Engineer: What surface of the target does this nanobody cover?

Analyst: A mostly helical face of the Fis transcriptional activator from Legionella, where hydrophobic side chains lie among charged ones. All structures and outcomes here are a model's predictions, likely but unverified by measurement.

Engineer: I'll number each chain sequentially, without an antibody scheme.

The target is: MEIIETNKAGTLSAAVTTLINTHIEAMGKNQVKNLYALVMEAIEPALFKEVLKFSHYNQSEAARCLGLSRGTLRTRLEAYFGEKYISKLKG

The starting binder is: QVQLQESGGGLVQPGGSLRLSCAASGDIDNLILMGWYRQSPGKQRELVATITPRGRAYHVYSVKGRFTISRENAKNAWYLQMNSLKPEDTGVYYCHAIDLGGRQSWGQGTQVTVSS

Predicted structure:
């Protein structure tokens, strides 16, 4: 049985820390690059999910809140989730 | 909680190829990094490759140009294409994921053996 760390921190800081430490441990300190993109790309799915909930899946409203075009929003949702949230979109 | 299942390991000759697959189930929408690790006998588990939700891939130097990590947008799966295999690639390969809470999940491992 695999033991997942059960004392969940449940915070963005903890997730970012784990992500970065894993990456640094693998790459070595002198080879680390593009951490900004790494972190932002890792957390974007959660951002998009929460904005969709806030906007009641209205794609114009969600795109406006995110500062993206509706086309960009749909492209990112497809990349992250496939059709899962695209099929729920309104507007 | 995410459950991971590997497949595709086996015995192959030097210079050969294998494709590993990792299937994920559970709370997959919260994954922030997916990847592959390997462990050779007597050594510590080491990273082989990672991929982000947007598809940005990283490969450690020892496999760059020979291995390629990928994922399918519509599926809860990621893959490791291993070409030009060498005996030093022998080991147990584990798929791995990190979720938004920082929780790590591992598969049970699949054996890859590269020998004449």
């Amino acid at each position: 049985m695999e033991i997942i760390e059960t004392n969940k921190a449940g915070t963005l800081s903890a997730a970012v820390t784990t992500l970065i430490n894993t990456h640094i441990e693998a790459m070595g300190k002198n080879q680390v690059k593009n951490l900004y993109a790494l972190v932002m790309e890792a957390i974007e799915p959660a951002l998009f999910k929460e904005v969709l909930k806030f906007s009641h899946y209205n794609q114009s409203e969600a795109a406006r809140c995110l500062g993206l075009s509706r086309g960009t929003l749909r492209t990112r949702l497809e990349a992250y989730f496939g059709e899962k949230y695209i099929s729920k979109l309104k507007g | 909680q995410v459950q991971l299942q590997e497949s595709g390991g086996g015995l192959v000759q030097p210079g050969g190829s294998l494709r590993l697959s990792c299937a994920a189930s559970g709370d997959i929408d919260n994954l922030i990094l997916m990847g592959w690790y390997r462990q050779s006998p007597g050594k510590q588990r080491e990273l082989v490759a990672t991929i982000t939700p947007r598809g940005r891939a990283y490969h450690v130097y020892s496999v760059k140009g020979r291995f390629t990590i990928s994922r399918e947008n519509a599926k809860n799966a990621w893959y490791l294409q291993m070409n030009s295999l060498k005996p030093e690639d022998t080991g147990v390969y584990y798929c791995h994921a990190i979720d938004l809470g920082g929780r790590q999940s591992w598969g049970q491992g699949t054996q890859v053996t590269v020998s004449s």

Binder S105, in CDR3, has no steady target contact. Does S105R make a better binder?

Analyst: Yes, it is predicted to, so it is kept. R105 makes no steady contact either, though the binder's G102 backbone gains a hydrogen bond to target T18. Any benefit is probably indirect.

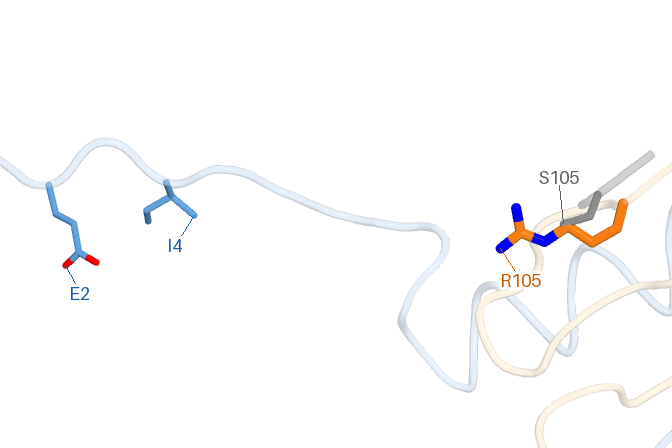
S105R near target E2 and I4, with the old side chain gray, the new one orange and target residues blue. In every panel, a dashed line is a polar contact in that particular model; a bond that most other predictions lack is treated as absent in the text.

Engineer: Binder N30 grazes target K49, P53 rests against target A42, P45 and Y80, and I98 against target T18, L19 and T22. Could you tell me whether N30D, P53R and I98S together weaken binding?

Analyst: They strengthen it, in the prediction, and all carry forward. D30 forms a salt bridge with K49, while R53 lies against Y80 and hydrogen-bonds to its backbone. S98 lets go, and the binder's L33 and G102 lose target L19 and T18. The new polar contacts may outweigh those losses, but no mutation can be credited alone.

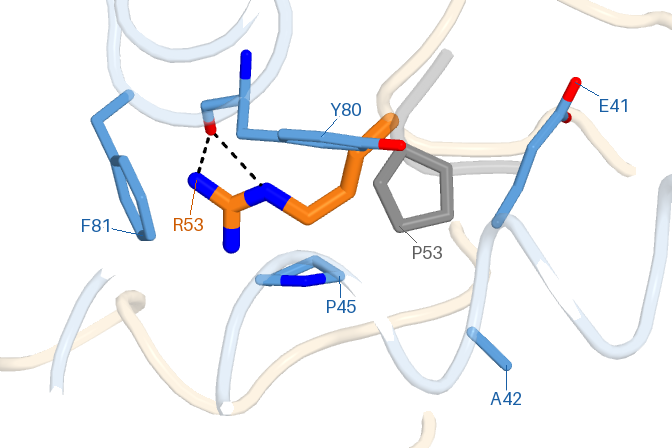
P53R with target E41, A42, P45, Y80 and F81.

Engineer: Binder D29 pairs with target K49 and K84, touches F81 and hydrogen-bonds to Y85. R53 holds target Y80, and R54 contacts target E41, E44, R76 and Y80. Would D29Y, R53Q and R54D bind weaker or stronger than the best design so far?

Analyst: Much weaker, most likely. The model finds no reliable pose. Removing the acid between the lysines could contribute, but the mutations aren't separated here.

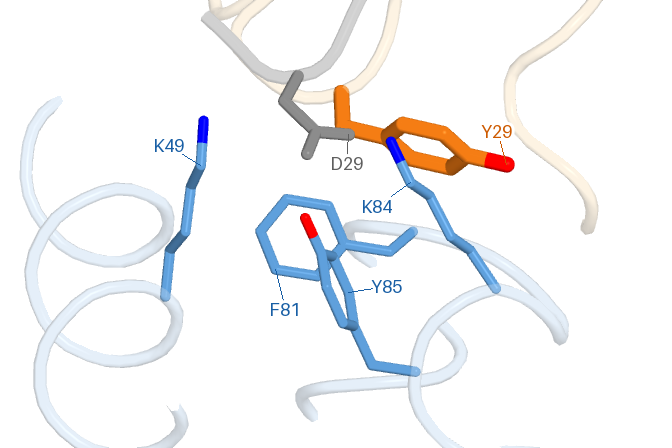
D29Y laid onto the earlier design's pose, with target K49, F81, K84 and Y85.

Engineer: Besides D29 at those lysines, binder I32 touches target L19 and A42, and R56 lies against target A37 and forms a salt bridge with E41. True or false: D29T, I32V and R56H change binding very little.

Analyst: False; predicted binding deteriorates sharply, with no convincing placement. Losing charge partners for both the lysines and E41 is a plausible cause.

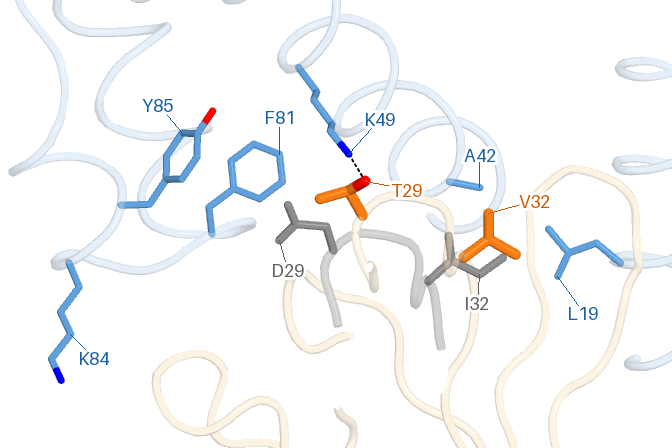
D29T and I32V with target L19, A42, K49, F81, K84 and Y85.

Engineer: Binder D27 only brushes target K84, T50 brushes target H23, and R56 pairs with E41. Would D27E, T50V and R56Y outcompete the best design so far?

Analyst: No, that design is expected to lose badly, and its pose is uncertain. Tyrosine cannot replace arginine's charge, though the other mutations may share the blame.

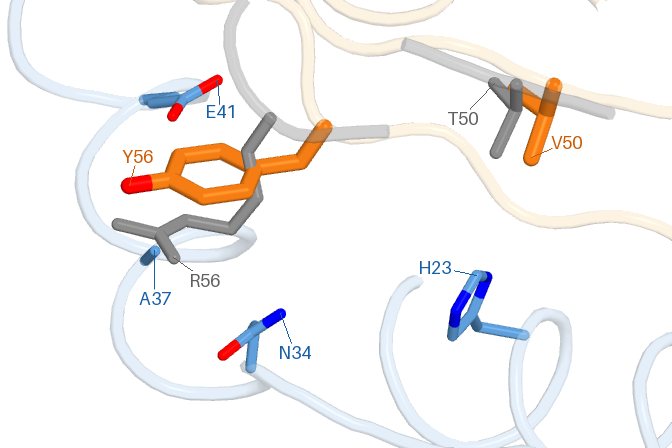
R56Y and T50V with target H23, N34, A37 and E41.

Engineer: Binder Y58 lies across target H23, M27, N34 and L38, hydrogen-bonding to the N34 backbone. With T50 by H23 and R53 on Y80, do T50L, R53Y and Y58N improve the binder?

Analyst: No, it is predicted to be far worse, with no trustworthy pose. Asparagine probably can't cover the ring's patch, but its share of the loss is unknown.

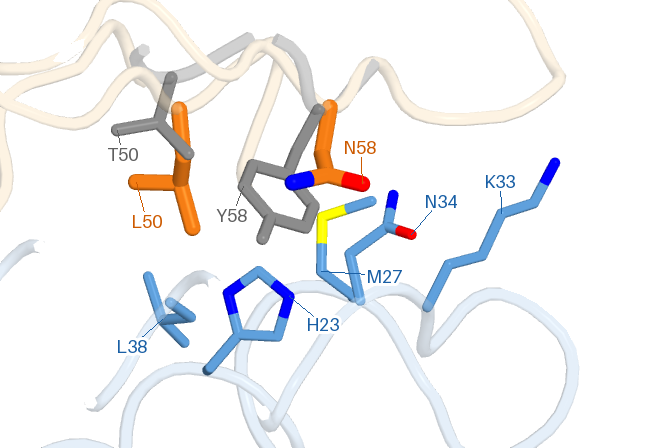
Y58N and T50L with target H23, M27, K33, N34 and L38.

Engineer: Binder R54 touches target E41 and Y80 and forms a salt bridge with E44, close to the like-charged R76. I wonder whether R54A weakens binding.

Analyst: Predicted binding is stronger, in fact, and this becomes the best design so far. A54 still touches E41 and Y80, and binder R53 gains target P45 and F81, although binder R71 loses its hydrogen bond to the target's A79 backbone. Relief from repulsion and crowding may be worth more than the salt bridge.

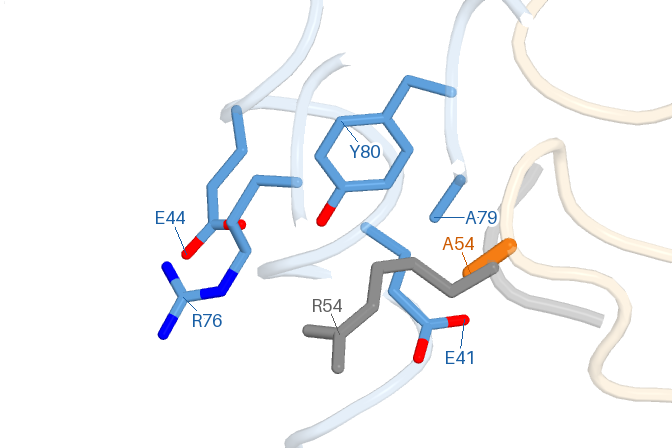
R54A with target E41, E44, R76, A79 and Y80.

Engineer: Binder L33, in CDR1, sits against target L38. Would L33V bind weaker or stronger?

Analyst: Far weaker, the model suggests. V33 hardly reaches target L19 or L38. Binder V60 and L100 pick up target M27 and L12, but D29 loses its salt bridge with K49. The shorter side chain may let the binder shift.

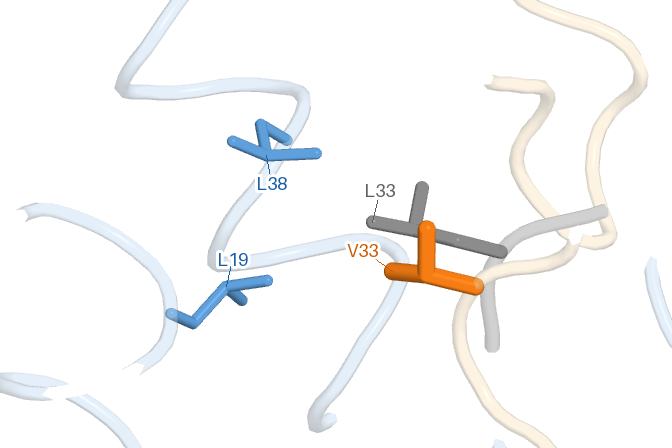
L33V with target L19 and L38.

Engineer: Binder R53 now lies against target P45, Y80 and F81, bonded to the Y80 backbone. True or false: R53I makes little difference.

Analyst: False; computed binding drops steeply. I53 keeps P45 and Y80 but loses F81 and the hydrogen bond, which its side chain cannot donate. Binder D29 also loses its K49 salt bridge, F81 contact and Y85 hydrogen bond, suggesting that these sites support each other.

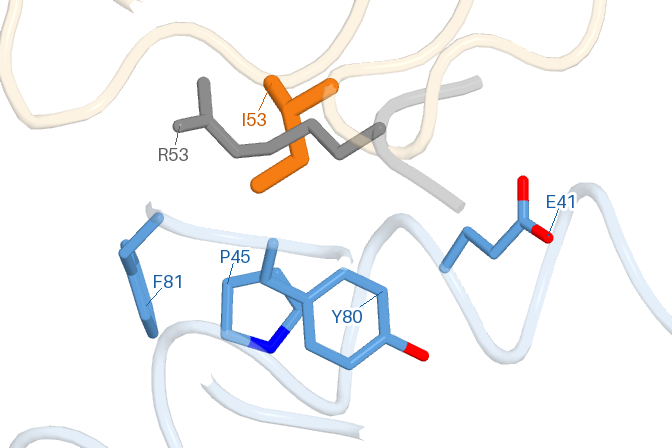
R53I with target E41, P45, Y80 and F81.

Engineer: Binder D29 engages target K49, F81, K84 and Y85. Would D29S alone outcompete the best design so far?

Analyst: No, it is predicted to lose. S29 just grazes K49, binder D30 loses its salt bridge there, and R53 no longer rests on Y80 or F81. Short, neutral serine presumably cannot anchor the loop between the lysines.

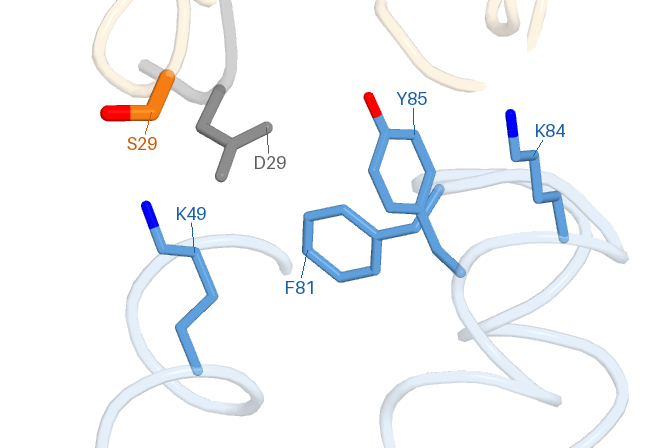
D29S with target K49, F81, K84 and Y85.

Engineer: Binder L100, in CDR3, touches target A15, while R53 holds the Y80 patch and Y58 the patch around M27. Do R53A, Y58L and L100F make a better binder?

Analyst: No, a much worse one by prediction, which cannot be placed with confidence. Neither A53 nor L58 has a side chain that can hydrogen-bond, which may matter, but no mutation is isolated.

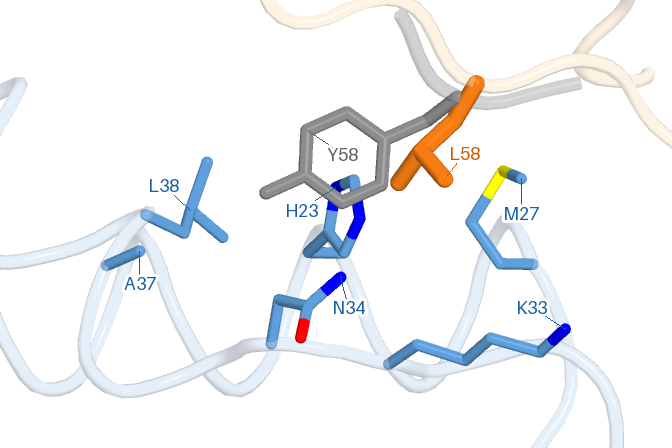
Y58L with target H23, M27, K33, N34, A37 and L38.

Engineer: Binder R56 touches target A37 and pairs with E41. Might R56K make a weaker binder?

Analyst: Yes, far weaker in the model. K56 touches target N34 instead, and the salt bridge is gone. Positive charge alone seems insufficient; arginine's reach and broad guanidinium group probably suit E41.

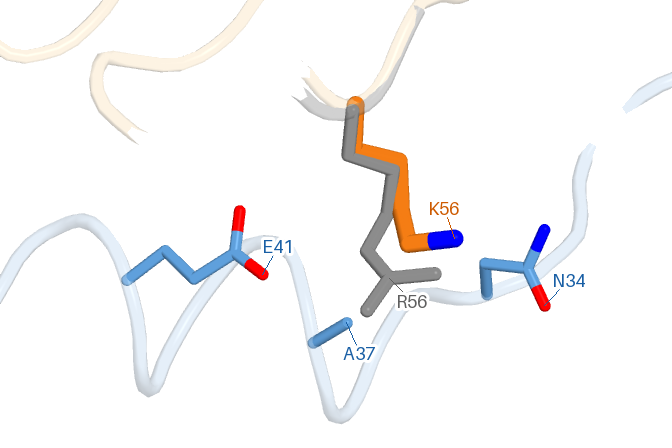
R56K with target N34, A37 and E41.

Engineer: Back to binder R53, on target P45, Y80 and F81. Would R53Q alone bind weaker or stronger?

Analyst: Weaker, most likely, though the predicted loss is smaller than with isoleucine. Q53 keeps only P45. Glutamine can donate hydrogen bonds, but seems too short to reach the Y80 backbone.

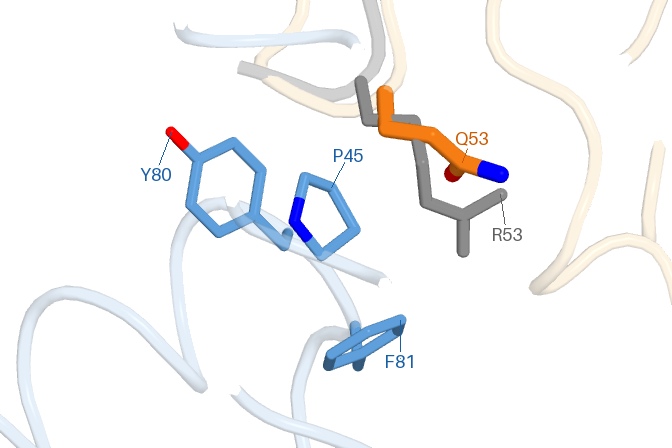
R53Q with target P45, Y80 and F81.

Engineer: Binder T52, in CDR2, touches and hydrogen-bonds to target E41. True or false: T52Y changes binding very little.

Analyst: False; modelled binding deteriorates greatly. Y52 leaves E41 to hydrogen-bond with target H23 and touch L38, while binder Y58 stops resting against N34. The ring probably doesn't fit threonine's place and disturbs its neighbor.

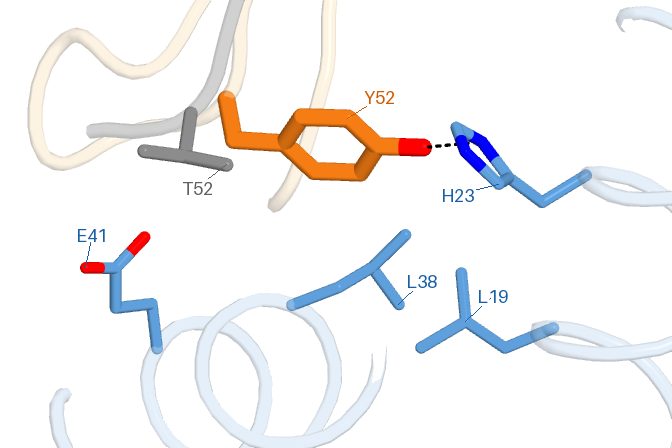
T52Y with target L19, H23, L38 and E41.

Engineer: Binder L100 contacts target A15. Would L100Y outcompete the best design so far?

Analyst: No, it is expected to lose by a wide margin. Y100 moves to target A46, and binder D29 loses its K49 salt bridge. The larger, more polar side chain may push the binder out of register.

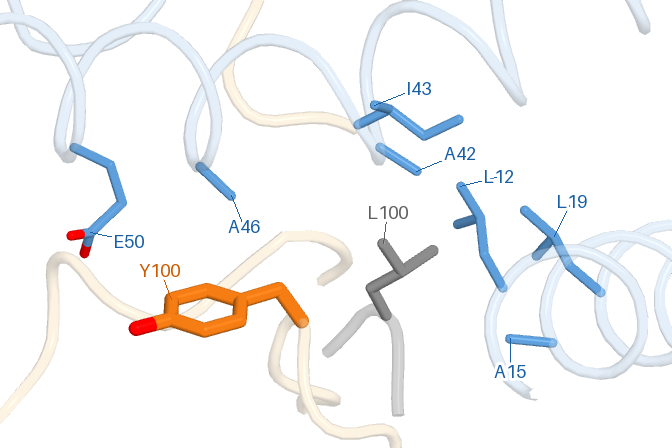
L100Y with target L12, A15, L19, A42, I43, A46 and E50.

Engineer: Does L100G, at that same A15 contact, make a better binder?

Analyst: No, the prediction is far worse. G100 has no lasting target contact. Glycine removes hydrophobic surface and may loosen the loop, so a medium-sized aliphatic side chain seems to fit best.

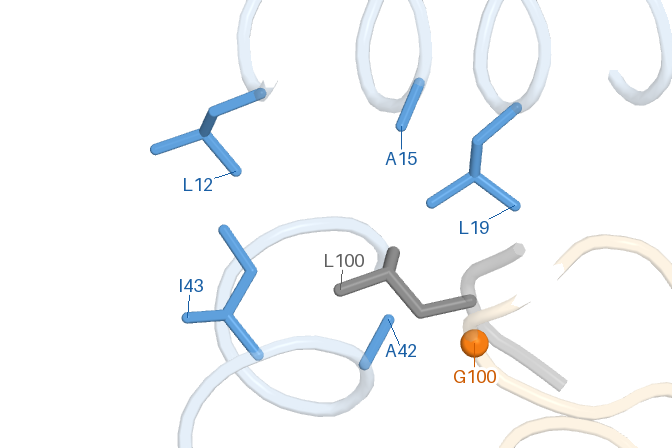
L100G with target L12, A15, L19, A42 and I43.

Engineer: Which design is best overall?

Analyst: The one carrying N30D, P53R, R54A, I98S and S105R. It is predicted to bind far better than the start, with moderate confidence in its interface.

Its sequence is: QVQLQESGGGLVQPGGSLRLSCAASGDIDDLILMGWYRQSPGKQRELVATITRAGRAYHVYSVKGRFTISRENAKNAWYLQMNSLKPEDTGVYYCHASDLGGRQRWGQGTQVTVSS

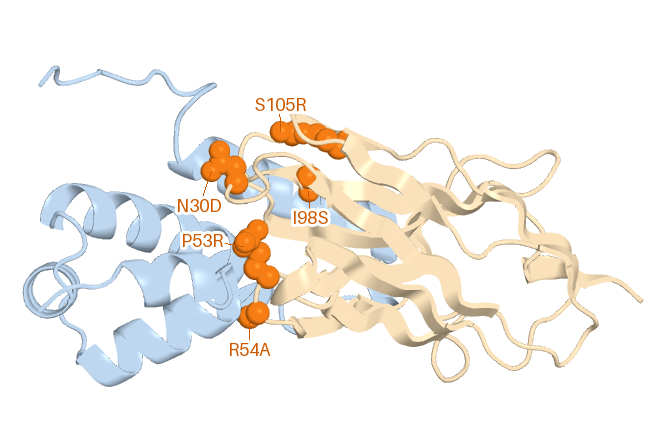
The final complex, with the target pale blue, the binder pale orange and side chains that differ from the start as orange spheres.

Engineer: What does this target want from a binder?

Analyst: The predictions favor acidic CDR1 residues: D29 at target K49 and K84, joined by D30 at K49. In CDR2 they favor R53 reaching the target's Y80 backbone, a small neutral residue at 54, and T52 and R56 holding target E41. Binder L33 and L100 suit the hydrophobic spots at target L38 and A15. Y58 covers the patch around target M27, though it is only ever changed alongside other residues.

They argue against removing the charge at binder position 29, shortening 33 or 53, putting arginine at 54 beside target R76, or substituting lysine at 56. Tyrosine at 52 or 100, and glycine at 100, are also best avoided.